# Side-chain changes in a minibinder against a C-CAP/cofactor C-like protein

The target is a C-CAP/cofactor C-like domain-containing protein from lamiids, possibly a single domain of it.

Target sequence: MAQNPGSLFQGLDLPGFQDRENEVMSMDFSKAGQDKTGGEFMLSDLRGCEVRLLGGVRALFVHKLKNCKVYVGPVTGSVLIEEAKGCVFLLASHQIRIHHATECDFYLRVRSRPIIEDSTGVRFAPYRLGYAGIERDLERANLCEESGYWANVDDFRWLRAV

Starting minibinder sequence: MKRKKKKVSGDAKEIQKVAEEELRELGFSEEDINNKDVFYDVKKLPEGVIKKFVIHLPDTNSLFQLLLYKDGTYEFSELPN

The predicted pose of the binder on its target:
Amino acid sequence: MAQNPGSLFQGLDLPGFQDRENEVMSMDFSKAGQDKTGGEFMLSDLRGCEVRLLGGVRALFVHKLKNCKVYVGPVTGSVLIEEAKGCVFLLASHQIRIHHATECDFYLRVRSRPIIEDSTGVRFAPYRLGYAGIERDLERANLCEESGYWANVDDFRWLRAV
Amino acid sequence: MKRKKKKVSGDAKEIQKVAEEELRELGFSEEDINNKDVFYDVKKLPEGVIKKFVIHLPDTNSLFQLLLYKDGTYEFSELPN
């Protein structure tokens, strides 16, 4: 049965980690079957957590994270972040969109300019995550080449007066 | 502190190269320079500045700032810490 026929990210019933505090959590998608990446994955309502998502996913959705460290293998599609405070993200993806991030560091490998909105105290740096098989995962996601887009971010604050 | 007249494009590779040249001129070793962390800092910027970078040299715990101006010139200076 079709489970997600084009729904918005809000209210989606996706696999993921939600409503956790002061935990270390890990998922290794390279063990999901031969020649497969993980599907769509959700992180929501996490506080003081460390999250490792190895082996890559097709899409990552982040909603309401505080004081978290998030290490993600290559994402073959998009990452959407909605509300994050005091977090560190290591993300490799084709597209990344960030809304309402405060005091966050983003270590990025991307194929397009990241888009941010309503964010303050954010910094960007090159992606540097190591685990067995990451080179293969980067190649599978077509993310082997460093584009430099971590230093070219579209910030919609320029559309606001004063 | 002083504005450099050399023009740079703001491309990520060129910014890293320029930062390395400035650090080398200040006498840092190639090992220290190769271990540097460069952050693109998206904050309110001083008048005329279009990009701000923070450079951290972990082996010496040194902190630097590179400000790129609209006309392509830049400033490179050490930050207190």

All structures here are predictions, and every verdict on binding is computed from their interfaces rather than measured.

## The first helix and the neighbouring strands

The variant A12L/D37I/K44R/K51M is predicted to weaken binding greatly relative to the starting design, which remains the reference. In that design, Ala12 of the binder's first helix rests against the target's Gly148 and Trp150. Asp37, in the first strand, forms a salt bridge with target Arg128, and Lys51, in the second, hydrogen bonds to target Asn152 and the backbone of Ala151. Loop residue Lys44 has no lasting contact. The variant cannot be placed reliably on the target. Crowding by leucine and the loss of polar partners are both plausible causes, but they cannot be separated.

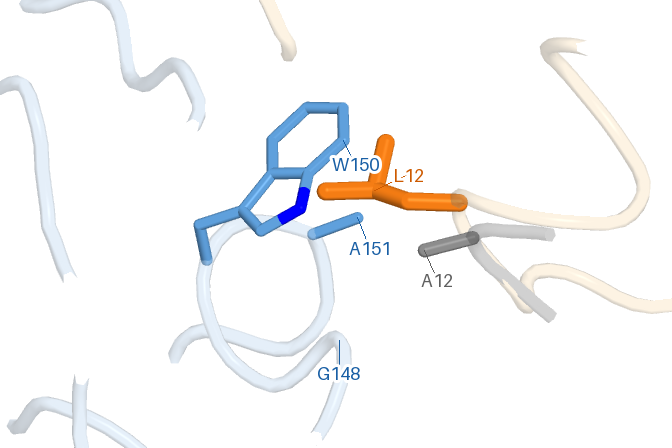
A12L laid onto the earlier design's pose beside target Gly148, Trp150 and Ala151, with the old side chain in gray, the new one in orange and target residues in blue. Here and below, any dashes link polar atoms that lie close in one sampled model; some don't hold up in repeat predictions, and the text doesn't count them.

For A12G/Y40L, the prediction is much stronger binding, and this variant becomes the reference. Binder Gly12 exchanges alanine's packing for a main-chain hydrogen bond with target Gly148, perhaps because the helix can approach more closely without the methyl group. In the first strand, Leu40 preserves the tyrosine's backbone bond to target Phe124 and its packing against Phe124, Ala151 and Val153, giving up only Trp150. Binder Lys13 also settles against target Glu146 and Ser147, and binder Val42 against Val122. Smaller side chains appear to allow a better fit, although neither change can be credited individually.

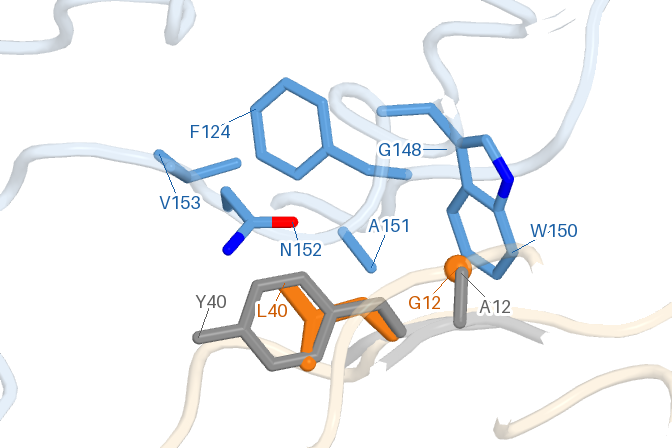
A12G/Y40L with target Phe124, Gly148, Trp150, Ala151, Asn152 and Val153.

## The strand along target Arg123 to Arg128

D11N/V38R is predicted to weaken binding severely and is not kept. In the reference, the binder's loop residue Asp11 only grazes target Gly148, Ala151 and Asn152, while Val38 in the first strand lies against target Trp150. The variant has no dependable bound structure. Replacing a compact hydrophobic group with a long, charged arginine could disrupt the packing on tryptophan, but this pair alone does not establish which change is responsible.

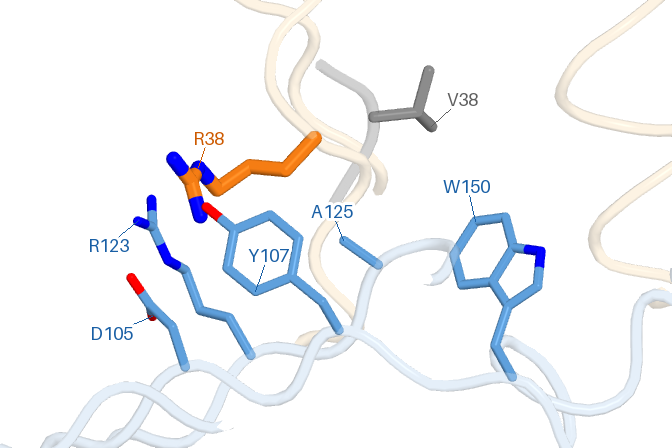
V38R laid onto the earlier design's pose, with target Asp105, Tyr107, Arg123, Ala125 and Trp150.

The single change F39V weakens predicted binding, so phenylalanine stays. From the binder's first strand, its ring spans the target's Asp105, Tyr107, Arg123 and Ala125, whereas valine reaches only Arg123. Binder Lys13 also loses its contact with target Glu146, and binder Leu40 its contact with Val153. A short, branched side chain seems unable to cover this broad patch, and the effect spreads to other parts of the interface.

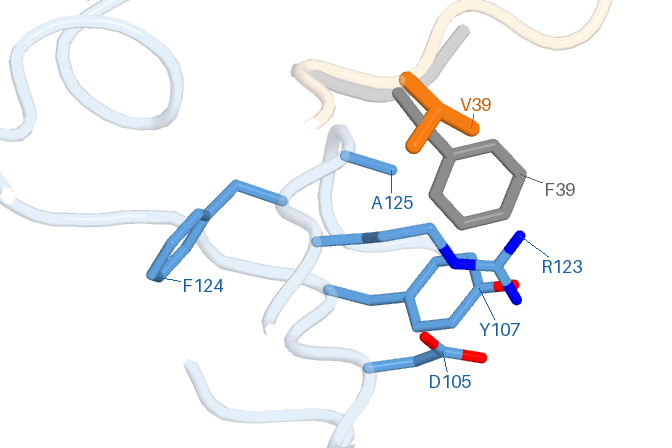
F39V with target Asp105, Tyr107, Arg123, Phe124 and Ala125.

With D37W/V38E, predicted binding falls sharply, and the reference stands. Tryptophan removes the charge that pairs binder Asp37 with target Arg128, while glutamate puts a carboxylate where binder Val38 meets target Trp150. No reliable complex emerges. This variant and the one containing V38R both place a charge at position 38, which suggests that the site needs a nonpolar residue, although each carries another change.

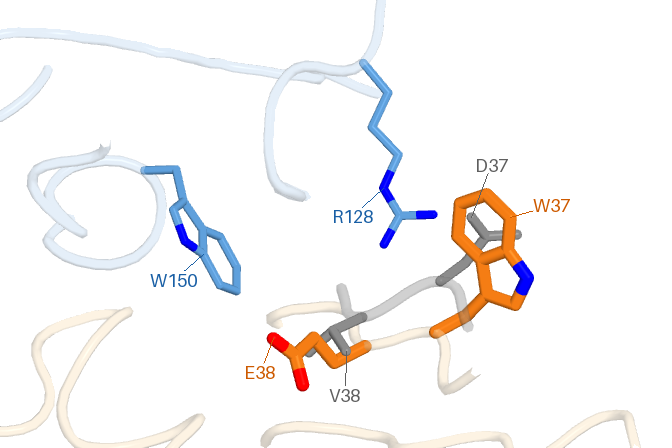
D37W/V38E with target Arg128 and Trp150.

F39Y/F53L is likewise expected to weaken binding greatly and is set aside. It adds a hydroxyl to the binder ring that covers target Tyr107 and its neighbours, and removes the ring of binder Phe53, which sits in the second strand against target Trp150 and Ala151. The variant's position on the target is too uncertain to interpret. The hydroxyl may lack room, or leucine may cover the tryptophan poorly, so even these conservative changes are not tolerated together.

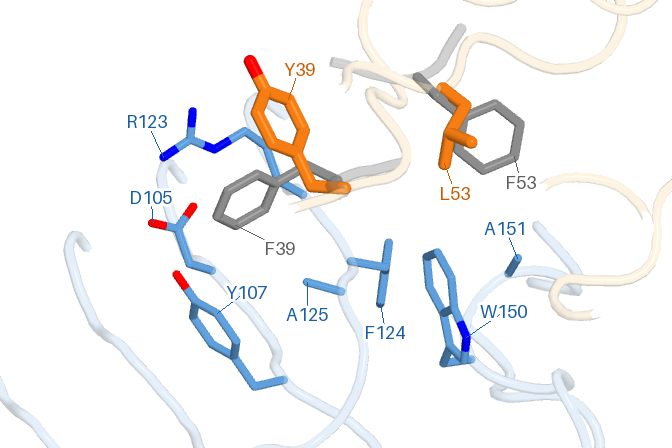
F39Y/F53L with target Asp105, Tyr107, Arg123, Phe124, Ala125, Trp150 and Ala151.

N35S leaves predicted binding essentially unchanged and is not adopted. Asn35, in the binder's second helix, only brushes target Arg128, and serine makes no persistent contact. Exchanging small polar residues at this margin apparently matters little.

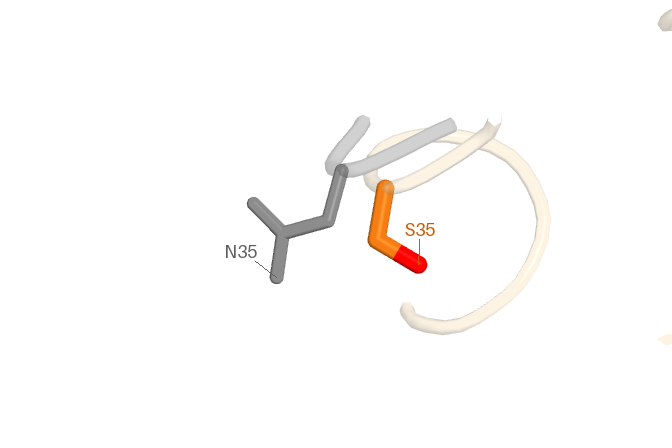
N35S, with no target residue near enough to be drawn.

The variant F39L/D41N/K43Y/K51R is predicted to weaken binding, leaving the reference in place. Binder Leu39, like valine before it, retains only target Arg123 from the phenylalanine's patch. Some contacts are added: binder Asn41 packs against Arg123, which aspartate hardly reached, Tyr43 meets target Gly121 and Val122, where lysine had no stable partner, and Lys13 pairs with target Glu145.

Binder Arg51 keeps the hydrogen bond to the target's Ala151 backbone but brings its positive charge near target Arg113. The binder also loses the backbone bond from Val42 to Val122, along with the packing of Lys13 on Glu146 and Leu40 on Val153. The additions presumably fail to offset the missing ring, the charge repulsion and the looser strand pairing.

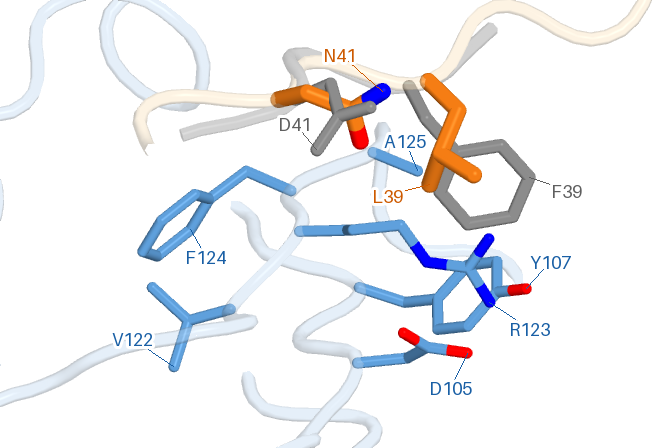
F39L and D41N with target Asp105, Tyr107, Val122, Arg123, Phe124 and Ala125.

L40H alone causes a large loss of predicted binding, and leucine is retained. Binder His40 keeps the backbone bond to target Phe124 and still packs on Phe124 and Ala151. It trades Val153 for Trp150 and even adds a hydrogen bond to the Ala151 backbone. The contacts therefore do not readily explain so large a loss. One possibility is that burying a polar imidazole among these hydrophobic residues costs more than the new bond repays.

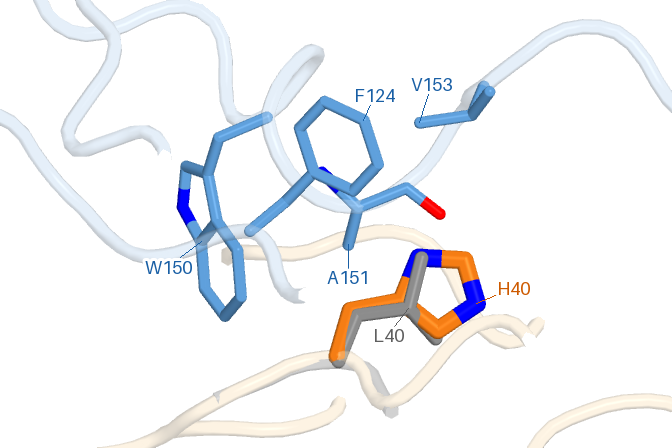
L40H with target Phe124, Trp150, Ala151 and Val153.

## The polar rim around target Ser147 and Arg128

On its own, D11N is predicted to strengthen binding, and it enters the reference. Where aspartate made only glancing contacts, binder Asn11 hydrogen bonds to the backbone of target Ser147 and to Asn152, and packs against Gly148. An amide can donate hydrogen bonds as a carboxylate cannot, which probably suits this target loop. The result also points to V38R as the harmful member of the earlier D11N/V38R pair.

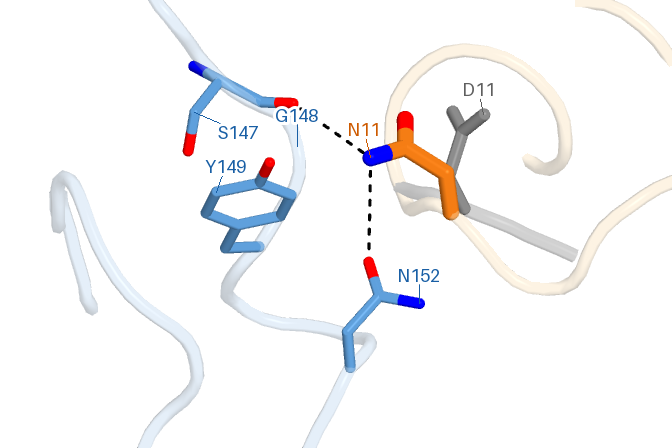
D11N with target Ser147, Gly148, Tyr149 and Asn152.

Q16E/L26A/K36S/D41E strengthens predicted binding further and becomes the reference. In the binder's first helix, Glu16 keeps glutamine's contact with target Trp150 and adds Pro126, while position 26 stays clear of the target as either leucine or alanine. Loop residue Ser36 comes within marginal reach of target Arg128, and Glu41 packs against target Arg123, which the shorter aspartate scarcely met. Binder Phe39 gains contact with target Asp105, although Asn11 loses its bond to Asn152. Adding acidic groups and removing a lysine may suit a surface bearing these arginines, but the individual contributions are unresolved.

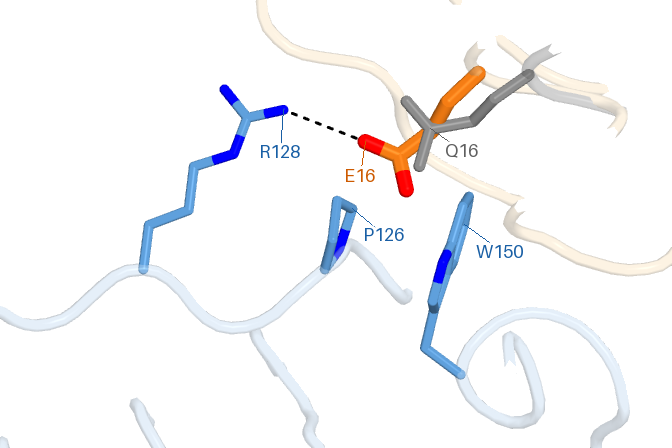
Q16E with target Pro126, Arg128 and Trp150.

S36D makes no appreciable difference to predicted binding, so serine is carried forward. Binder Asp36 forms a hydrogen bond to target Arg128, but through its backbone, and no salt bridge appears. The added charge seems to find no useful partner from this loop position.

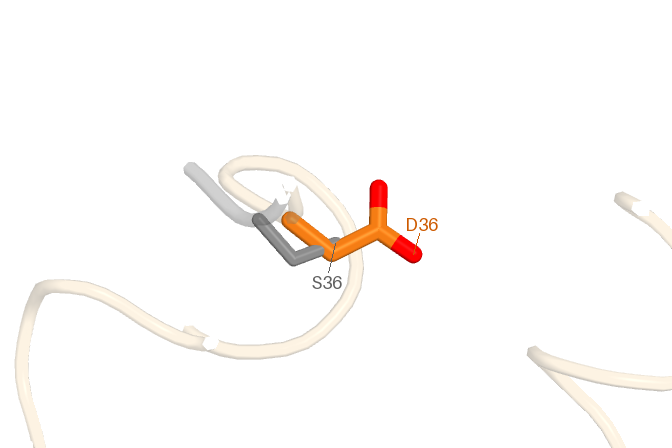
S36D, with no target residue lying close enough to be shown.

The pair D37V/H56E is predicted to strengthen binding and is taken as the new reference. By this stage binder Asp37 no longer holds a steady contact with the target, so replacing it sacrifices no salt bridge. Valine lightly touches target Tyr107, Ala125 and Arg128. In the binder's second strand, Glu56 forms a salt bridge with target Arg123, where histidine had no lasting contact, and binder Val38 regains its packing on Trp150. The new charge pair is the most evident explanation, though valine's preference for strands may also help.

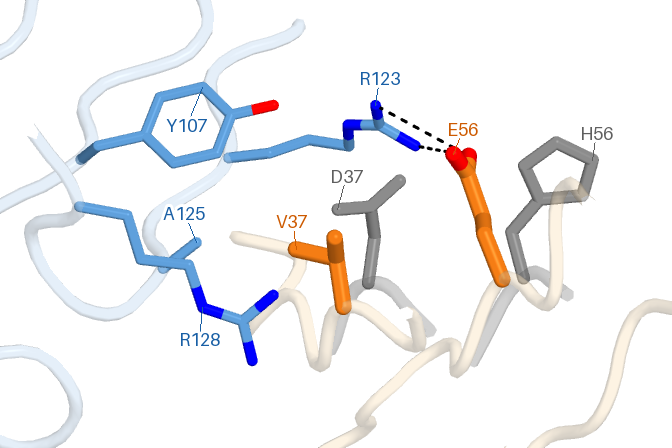
D37V/H56E with target Tyr107, Arg123, Ala125 and Arg128.

## The surroundings of target Trp150 and Tyr107

Predicted binding weakens with N11H/V38A, and neither change is kept. Binder His11 reproduces asparagine's hydrogen bond to the target's Ser147 backbone and its packing on Gly148. Binder Ala38, however, only skims target Phe124, Ala125, Pro126 and Trp150, whereas valine packed against the tryptophan. Binder Lys13 also loses target Ser147. The contacts implicate position 38 more than position 11, suggesting that it needs some bulk as well as nonpolar character.

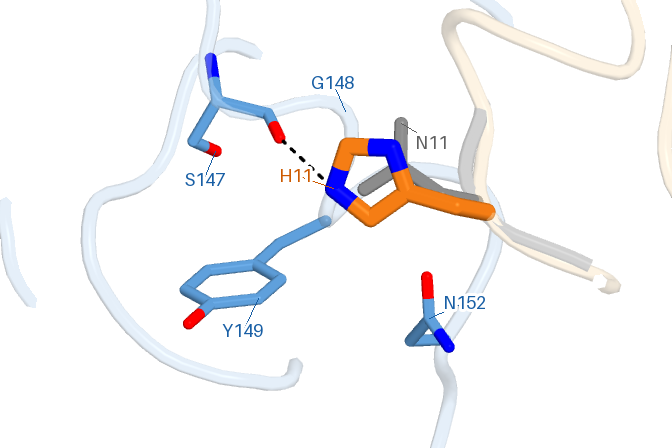
N11H with target Ser147, Gly148, Tyr149 and Asn152.

G12S/F39L is predicted to weaken binding substantially, and the reference is retained. Binder Ser12 still hydrogen bonds to the backbone of target Gly148 and now packs on Gly148 and Trp150, but glycine's main-chain pairing is gone. Beside it, binder Asn11 loses Ser147 and Gly148, and Lys13 loses Glu146, as though even a small side chain displaces the start of the helix. Binder Leu39 reaches target Arg123 and Ala125 but not Asp105 or Tyr107. Both regions deteriorate, and either could account for much of the loss.

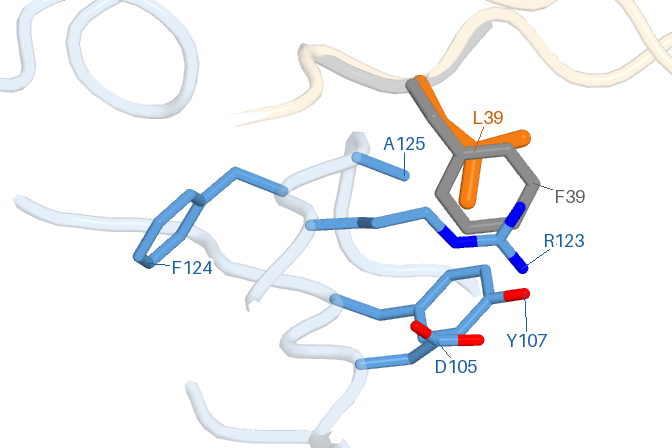
F39L with target Asp105, Tyr107, Arg123, Phe124 and Ala125.

F39H/E41S also brings a steep drop in predicted binding and is discarded. Binder His39 keeps a ring against target Tyr107, Arg123 and Ala125 but misses Asp105, while binder Ser41 loses glutamate's packing on Arg123. These modest contact changes only partly explain the outcome. A smaller, more polar ring may cover the patch less effectively, and removing an acidic neighbour of Arg123 may compound the effect.

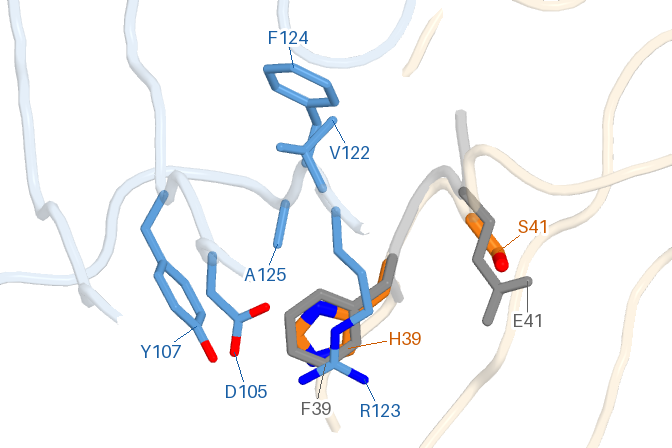
F39H/E41S with target Asp105, Tyr107, Val122, Arg123, Phe124 and Ala125.

For G10M/E16F/V37L/K51Q, the models indicate much weaker binding, so the reference is unchanged. Binder Met10 gains a backbone hydrogen bond to target Asn152, which glycine only grazed. Phe16 keeps the packing on target Pro126 and Trp150 while removing a negative charge near Glu146. Leu37 brushes only target Arg128, and Gln51 preserves the bond to the Ala151 backbone.

These local effects look mild, but neighbouring residues shift. Binder Asn11 loses its bond to target Ser147, and Ser36 loses the backbone bond to Arg128 that it makes in this reference. Binder Lys13 exchanges packing on Glu146 for a hydrogen bond to its backbone and a salt bridge with Glu145. The bulkier residues may reposition the start of the helix, though the contacts single out no cause.

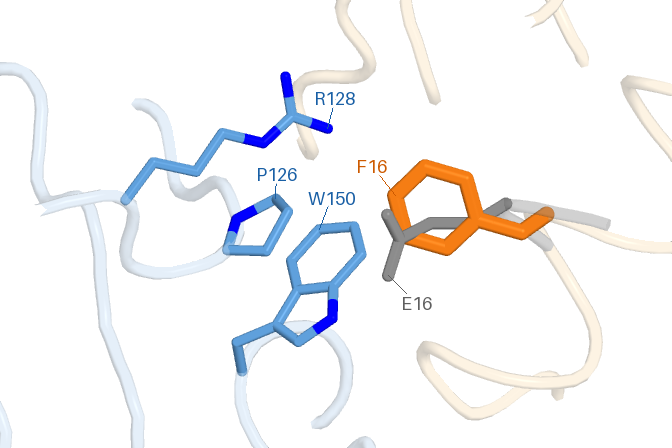
E16F with target Pro126, Arg128 and Trp150.

## What the target favors

The best design carries D11N/A12G/Q16E/L26A/K36S/D37V/Y40L/D41E/H56E. Its interface is modelled with confidence, and it is predicted to bind much more strongly than the starting design.

Its sequence is: MKRKKKKVSGNGKEIEKVAEEELREAGFSEEDINNSVVFLEVKKLPEGVIKKFVIELPDTNSLFQLLLYKDGTYEFSELPN

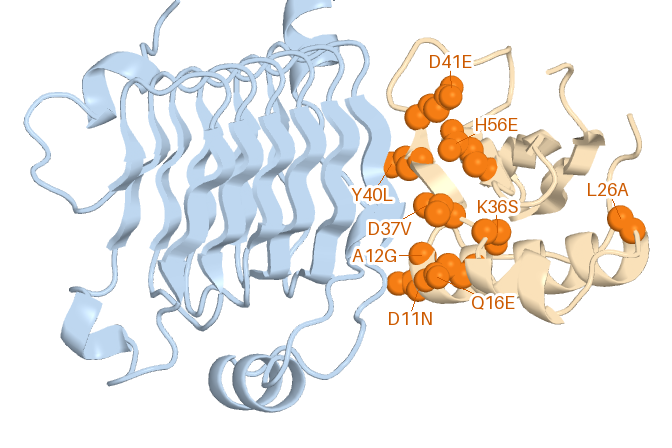
The whole final complex, with the target in pale blue, the binder in pale orange and side chains that differ from the start as orange spheres.

The predictions favor a binder strand that pairs through the backbones of positions 40 and 42 with target Phe124 and Val122, and that carries well-fitted hydrophobic side chains. Binder Val38 meets Trp150, Phe39 spans the patch around Tyr107, Leu40 fits among Phe124, Ala151 and Val153, and Val42 covers Ile116, Val122 and Phe124. From the second strand, Phe53 packs on target Trp150 and Ala151, while Lys51 bonds to the Ala151 backbone.

At the first helix, the models favor glycine at binder position 12, close against target Gly148, preceded by a neutral hydrogen-bond donor such as Asn11. Binder Lys13 rests on target Glu146 and Ser147, and Glu16 on Pro126 and Trp150. Glutamates at binder positions 41 and 56 appear to suit target Arg123, although both arrive alongside other changes.

The predictions most clearly disfavor valine at binder position 39 and histidine at 40. Combined changes also argue against other replacements of Phe39, a charged or very small residue at 38, and added bulk at 12, while the changes tried singly at 35 and 36 make little difference. Throughout, a new hydrogen bond or salt bridge seems worth having only when the hydrophobic packing and backbone pairing survive.